The starting design is an 89-residue minibinder against Cas2, a bacterial CRISPR-associated endoribonuclease. Every structure and outcome here comes from prediction, with nothing measured.

Target: MSGFYLICFDVHHPKRLRKIANEMENFGNRVQRSVFECHLETAQLADLQQRLETLMEPVADQVRYYPLCGKDKQRIIVDGLGQVSADPDFHLV

Starting design: SEEIRRRLLKRAAAMLYEKMPTKDEYFKSPDDIVRRAEAKLAKAMRKNPNKPIITLGFETPAGVSFVLAFSGDRLYVLFDGKLYLFEPQ

This is the structural model for those sequences.
């Protein structure tokens, strides 16, 4: 099954961000400098995560996955800064 | 529907304008955000009329940025590392 994701990077090293962005073009479309929209099947998401592990510095960089095509159970996946967990930065307004 | 999306956009624009660290001359008012977002949305819809989710990126010269994602009768706003969801009242 595929889902729609906004994928957001917090990467301050310009060269690493450039390499990450180039790789992200293989998975989706750039919306902003550090934000991509992607339609990903489960296997593609796993592939992307594996690819990003080779490009990111875990102690300095962070990526967030925002699945937008969920029903009532939206889950933000945060990877980096020593964490992989649901992120409470989701706000229903 | 188009009317629902416009109402959500007005609410989102008000929030964005209030929370922006600078209210420089780039965005003059919440209504200015609405007008610019509607123009971008119309262009994106003409290009891909059947796309189920339309995303629009915004960045000011001062480096303030946000993303609007229109999905049916929902509007997501990504701003300052936080994701906000606006739904009909």

The binder lays four strands against Cas2. The first three meet a largely nonpolar surface that includes the target's Val31, Val35 and Leu68, with polar contacts to Gln32 and Glu37. The fourth pairs, backbone to backbone, with the target's tail from Asp89 to Val93.

## Candidate 1

With tyrosine in place of Thr55 and glycine in place of Leu83, predicted binding is far worse, and no reliable complex emerges. Thr55, in strand 1, hydrogen-bonds to the target's Glu37, while Leu83, in strand 4, rests on its Tyr66 and Phe90. Tyrosine may crowd the first site, and glycine probably leaves the second unfilled.

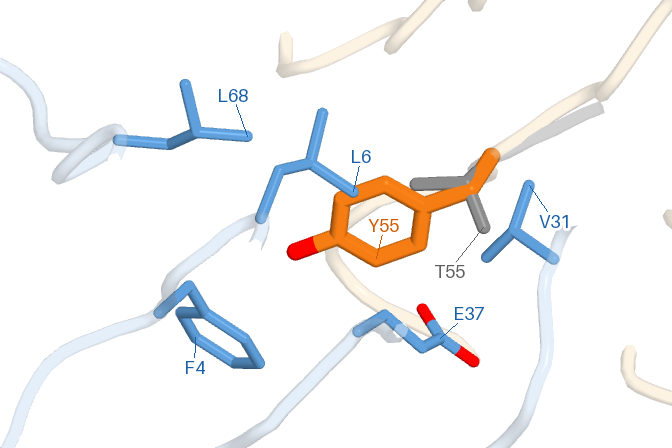
Tyrosine in place of Thr55 near the target's Phe4, Val31 and Glu37, with the old side chain gray, the new orange and target residues blue. Throughout, dashed lines are the polar contacts of just the one model drawn; the text counts only contacts that most of the models share.

## Candidate 2

With aspartate in place of Lys51 and arginine in place of Lys82, expected affinity plunges. The loop residue Lys51 forms a salt bridge with the target's Glu37, which aspartate would likely repel. Arginine keeps the charge beside the target's Asp89 and His91, but no dependable pose is found to test this.

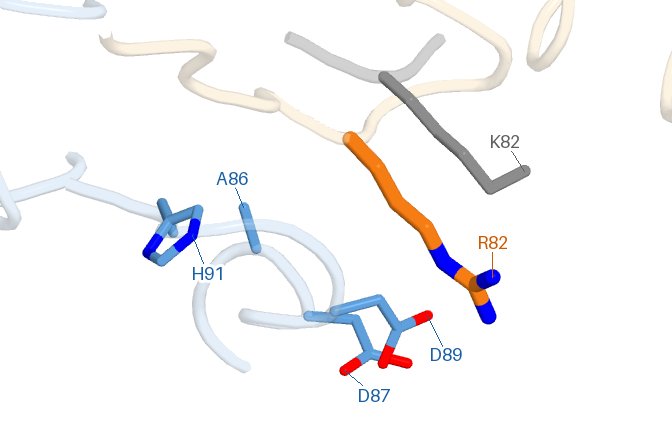
Arginine in place of Lys82, near the target's Asp89 and His91.

## Candidate 3

Tyrosine in place of Phe79 and valine in place of Phe86 should strengthen binding. Neither residue at 79 steadily touches Cas2, and Val86 still meets the target's Val93. The binder's Met15 now joins it there, perhaps given room by the smaller side chain, though other tail contacts are lost. Both mutations carry forward.

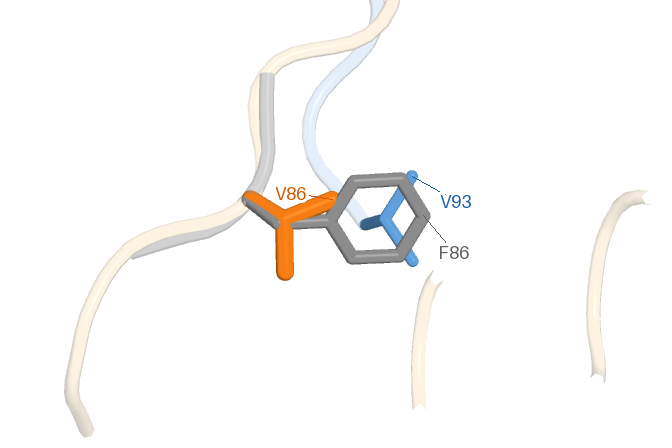
Valine in place of Phe86, beside the target's Val93.

## Candidate 4

Alanine in place of Ser71 and valine in place of Leu85 leave computed binding about level. Position 71 makes no lasting contact either way. Val85 keeps the backbone bonds to the tail and trades the target's Leu92 for Phe90, apparently an even exchange. Neither mutation is kept.

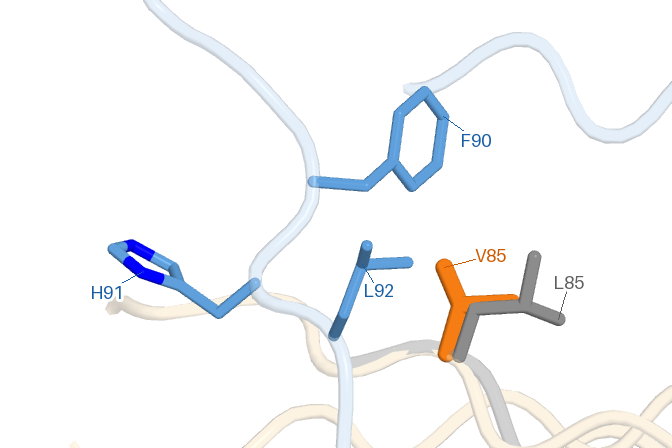
Valine in place of Leu85, with the target's Phe90, His91 and Leu92.

## Candidate 5

With threonine in place of Ile53 and serine in place of Arg74, the prediction is worse than for the best design so far. Thr53 still touches the target's Phe4, but offers the ring less nonpolar surface. Ser74 loses arginine's hydrogen bond to the backbone of the target's Gly70, presumably for lack of reach.

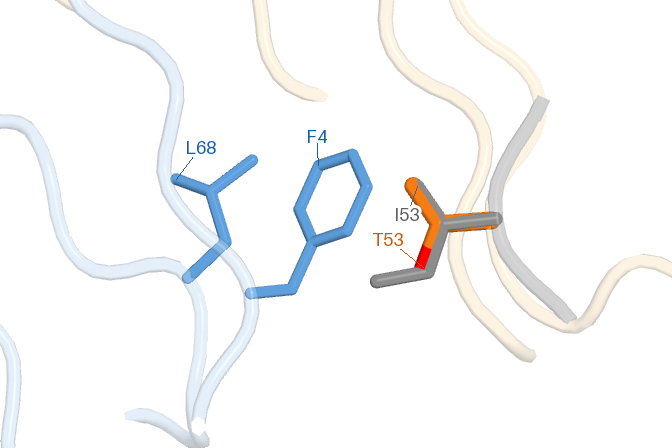
Threonine in place of Ile53, near the target's Phe4 and Leu68.

## Candidate 6

With isoleucine in place of Lys51 and tyrosine in place of Leu83, modelled affinity drops steeply and the pose becomes uncertain. Isoleucine cannot form a salt bridge with the target's Glu37, and tyrosine may be too bulky where leucine fits against its Tyr66 and Phe90.

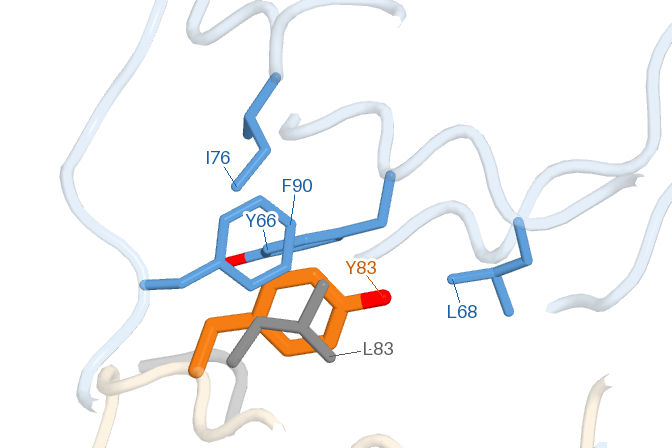
Tyrosine in place of Leu83, near the target's Tyr66, Leu68 and Phe90.

## Candidate 7

Proline in place of Glu59 and valine in place of Tyr84 should weaken binding greatly. Position 59 only grazes the target's Gln32 in either form, but Val84 gives up tyrosine's packing on its His91 and Val93. The binder shifts and loses its backbone bonds to His91, suggesting that the ring helps hold the tail.

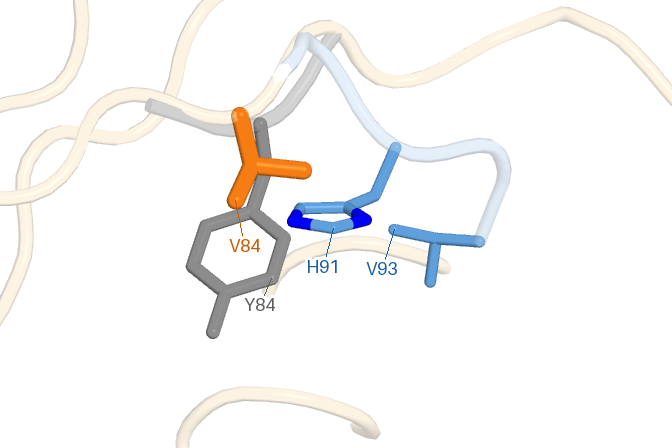
Valine in place of Tyr84, with the target's His91 and Val93.

## Candidate 8

Serine in place of Gly57 and valine in place of Ala69 bring a predicted gain. Both old residues scarcely reach Cas2. Ser57 hydrogen-bonds to the target's Gln32 and Val31 backbone, while Val69 packs against its Leu6 and Leu68. Each seems to fill a gap with suitable chemistry, although Thr55 loses some packing. Both are kept.

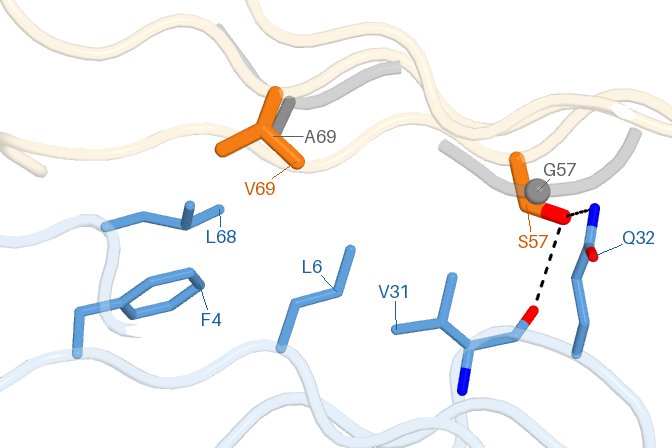
Serine in place of Gly57 and valine in place of Ala69, near the target's Leu6, Val31, Gln32 and Leu68.

## Candidate 9

With isoleucine in place of Thr55 and serine in place of Arg74, computed binding is far worse. Lacking a hydroxyl, Ile55 loses the bond to the target's Glu37, and it also leaves Val31. Arg74 only brushes Cas2 in the best design so far, which points to position 55 without isolating it.

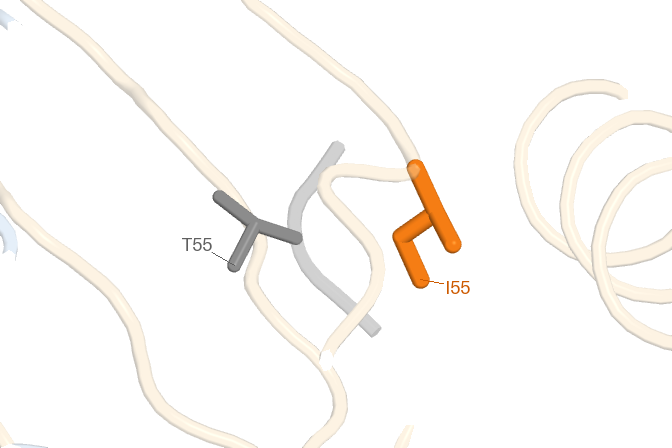
Isoleucine in place of Thr55, with the old binder laid onto the new pose and no target residue near enough to draw.

## Candidate 10

With arginine in place of Thr55 and proline in place of Arg74, expected affinity falls sharply, leaving no credible pose. Arginine's charge complements the target's Glu37, but its length may not fit threonine's space. Proline could also distort strand 3.

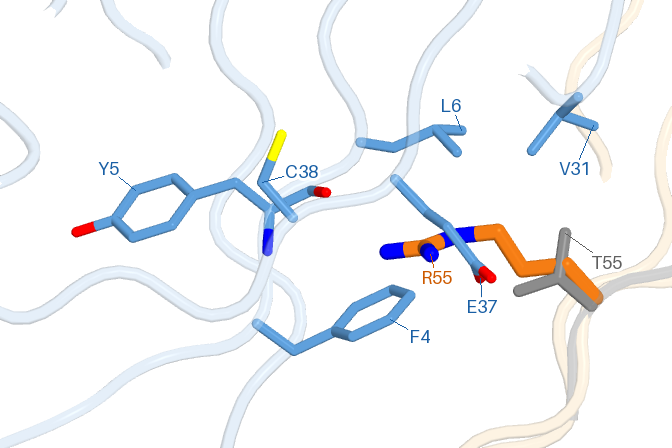
Arginine in place of Thr55, laid onto the earlier pose near the target's Phe4, Val31 and Glu37.

## Candidate 11

Glutamate in place of Arg11 and aspartate in place of Leu85 should weaken binding. Arg11, in helix 1, donates a hydrogen bond to the backbone of the target's Val93, which glutamate cannot do. Asp85 keeps the backbone pairing but sets a charge against the target's Phe90, probably a poor match.

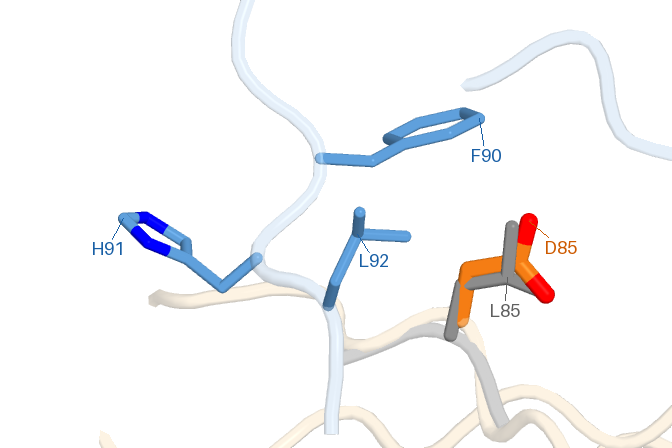
Aspartate in place of Leu85, with the target's Phe90, His91 and Leu92.

## Candidate 12

Alanine in place of Phe66 and phenylalanine in place of Leu85 give a large predicted loss. Ala66 keeps the backbone bond to the target's Gln32, and Phe85 keeps leucine's tail contacts. The binder's Gly81 loses a bond to the target's Arg64, but the contacts hardly explain such a drop.

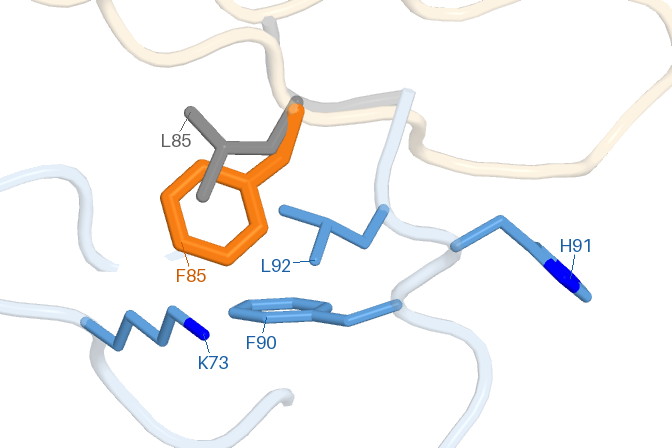
Phenylalanine in place of Leu85, near the target's Phe90, His91 and Leu92.

## Candidate 13

With leucine in place of Ser57 and valine in place of Leu78, binding is predicted to be far worse, with no trustworthy pose. Leucine cannot make serine's side-chain hydrogen bonds. In strand 3, valine may be too short to reach the target's Leu6, Cys8 and Val35 as Leu78 does.

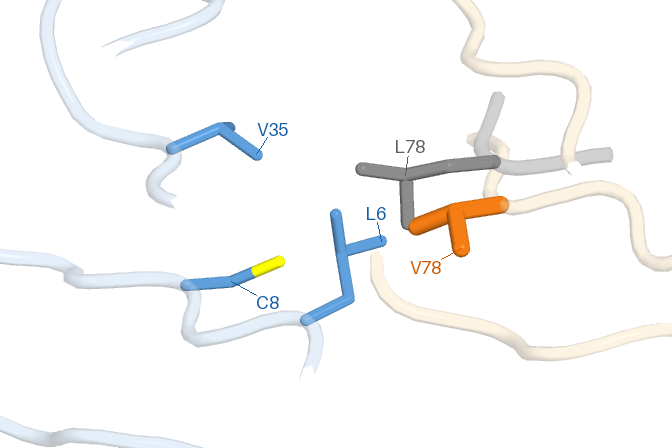
Valine in place of Leu78, facing the target's Leu6, Cys8 and Val35.

## Candidate 14

With tyrosine in place of both Arg74 and Lys82, modelled affinity declines. Tyr74 settles against the target's Gly70, and Tyr82 keeps the contact with its His91, so packing offers no explanation. Removing two positive charges near acidic target residues may matter.

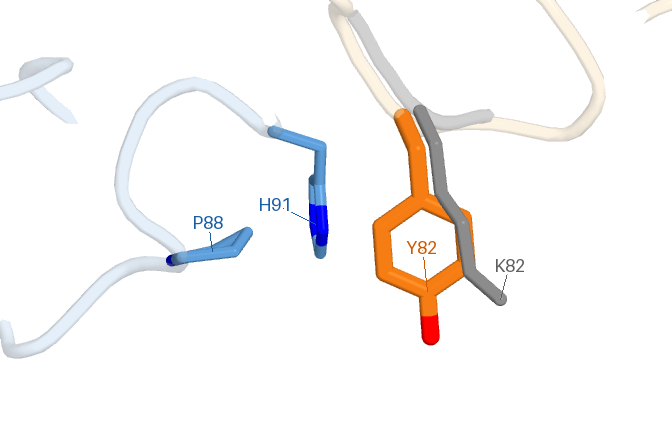
Tyrosine in place of Lys82, near the target's Pro88 and His91.

## Candidate 15

Glutamine in place of Tyr76 and methionine in place of Leu78 should weaken binding severely, and no convincing complex forms. Tyr76 lies against the target's Leu68 and Phe90, a greasy surface that likely suits polar glutamine poorly. Flexible methionine may also fill Leu78's site less snugly.

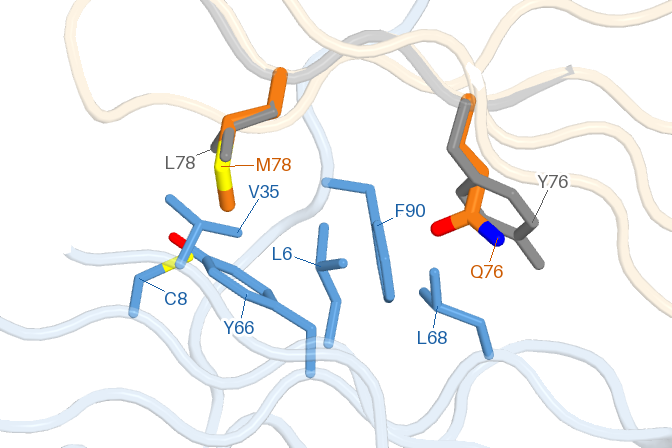
Glutamine in place of Tyr76 and methionine in place of Leu78, laid onto the earlier pose near the target's Val35, Leu68 and Phe90.

## Candidate 16

Phenylalanine in place of Tyr76 and valine in place of Leu85 yield a computed gain. Phe76 still packs on the target's Leu68 and Phe90, where the hydroxyl seems dispensable. Val85 again swaps the target's Leu92 for Phe90. It was part of a neutral pair earlier, so the credit is uncertain. Both carry forward.

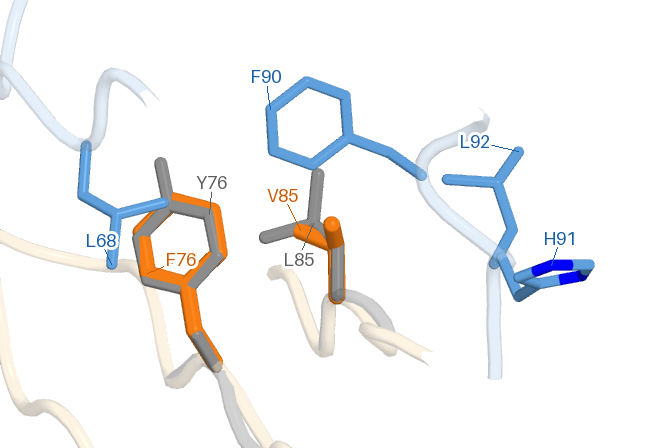
Phenylalanine in place of Tyr76 and valine in place of Leu85, near the target's Leu68, Phe90 and Leu92.

## Candidate 17

With alanine in place of Lys51 and leucine in place of Phe76, predicted binding is far worse than for the best design so far. Ala51 loses an already faint contact with the target's Glu37. Leu76 reaches its Leu68 but not Phe90, and the binder's Val67 and Val69 lose packing too, suggesting that the ring supports this whole patch.

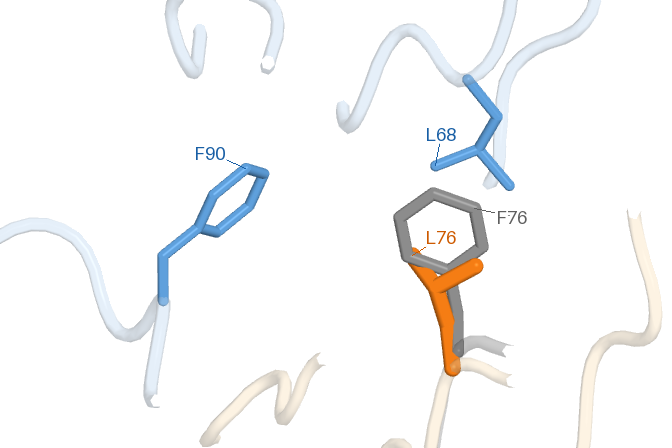
Leucine in place of Phe76, with the target's Leu68 and Phe90.

## The final design

Candidate 16 is the best overall, predicted to bind far better than the start through a confidently modelled interface. It carries Ser57, Val69, Phe76, Tyr79, Val85 and Val86.

Final design: SEEIRRRLLKRAAAMLYEKMPTKDEYFKSPDDIVRRAEAKLAKAMRKNPNKPIITLSFETPAGVSFVLVFSGDRLFVLYDGKLYVVEPQ

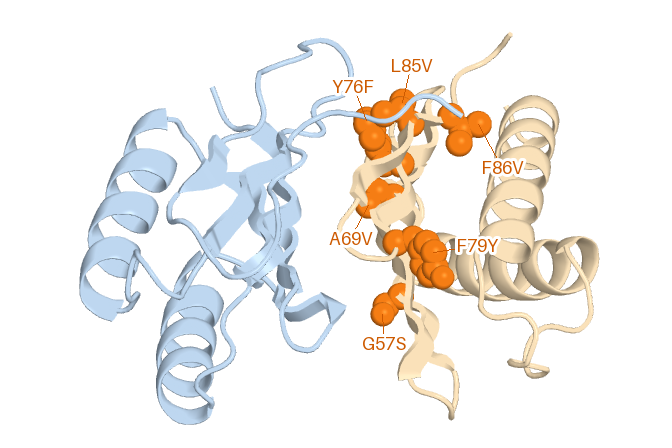
The final complex, with the target pale blue, the binder pale orange and the side chains that differ from the start as orange spheres.

Because mutations come in pairs, single-position preferences remain inferences. The predictions favor closely fitted nonpolar side chains over the target's Leu6, Val35, Tyr66, Leu68 and Phe90: valine at binder position 69, an aromatic ring at 76, and leucine at 78 and 83. Small hydroxyl residues, Thr55 and Ser57, suit the target's Glu37 and Gln32. Along the target's tail, the models favor intact backbone pairing, with Tyr84, valine or leucine at 85, Val86 and a hydrogen bond from Arg11.

They disfavor larger residues at 55 and 57, and polar or charged groups on the nonpolar patches. Every candidate that replaces the binder's Lys51, Arg74 or Lys82 also fares worse, so these are best kept.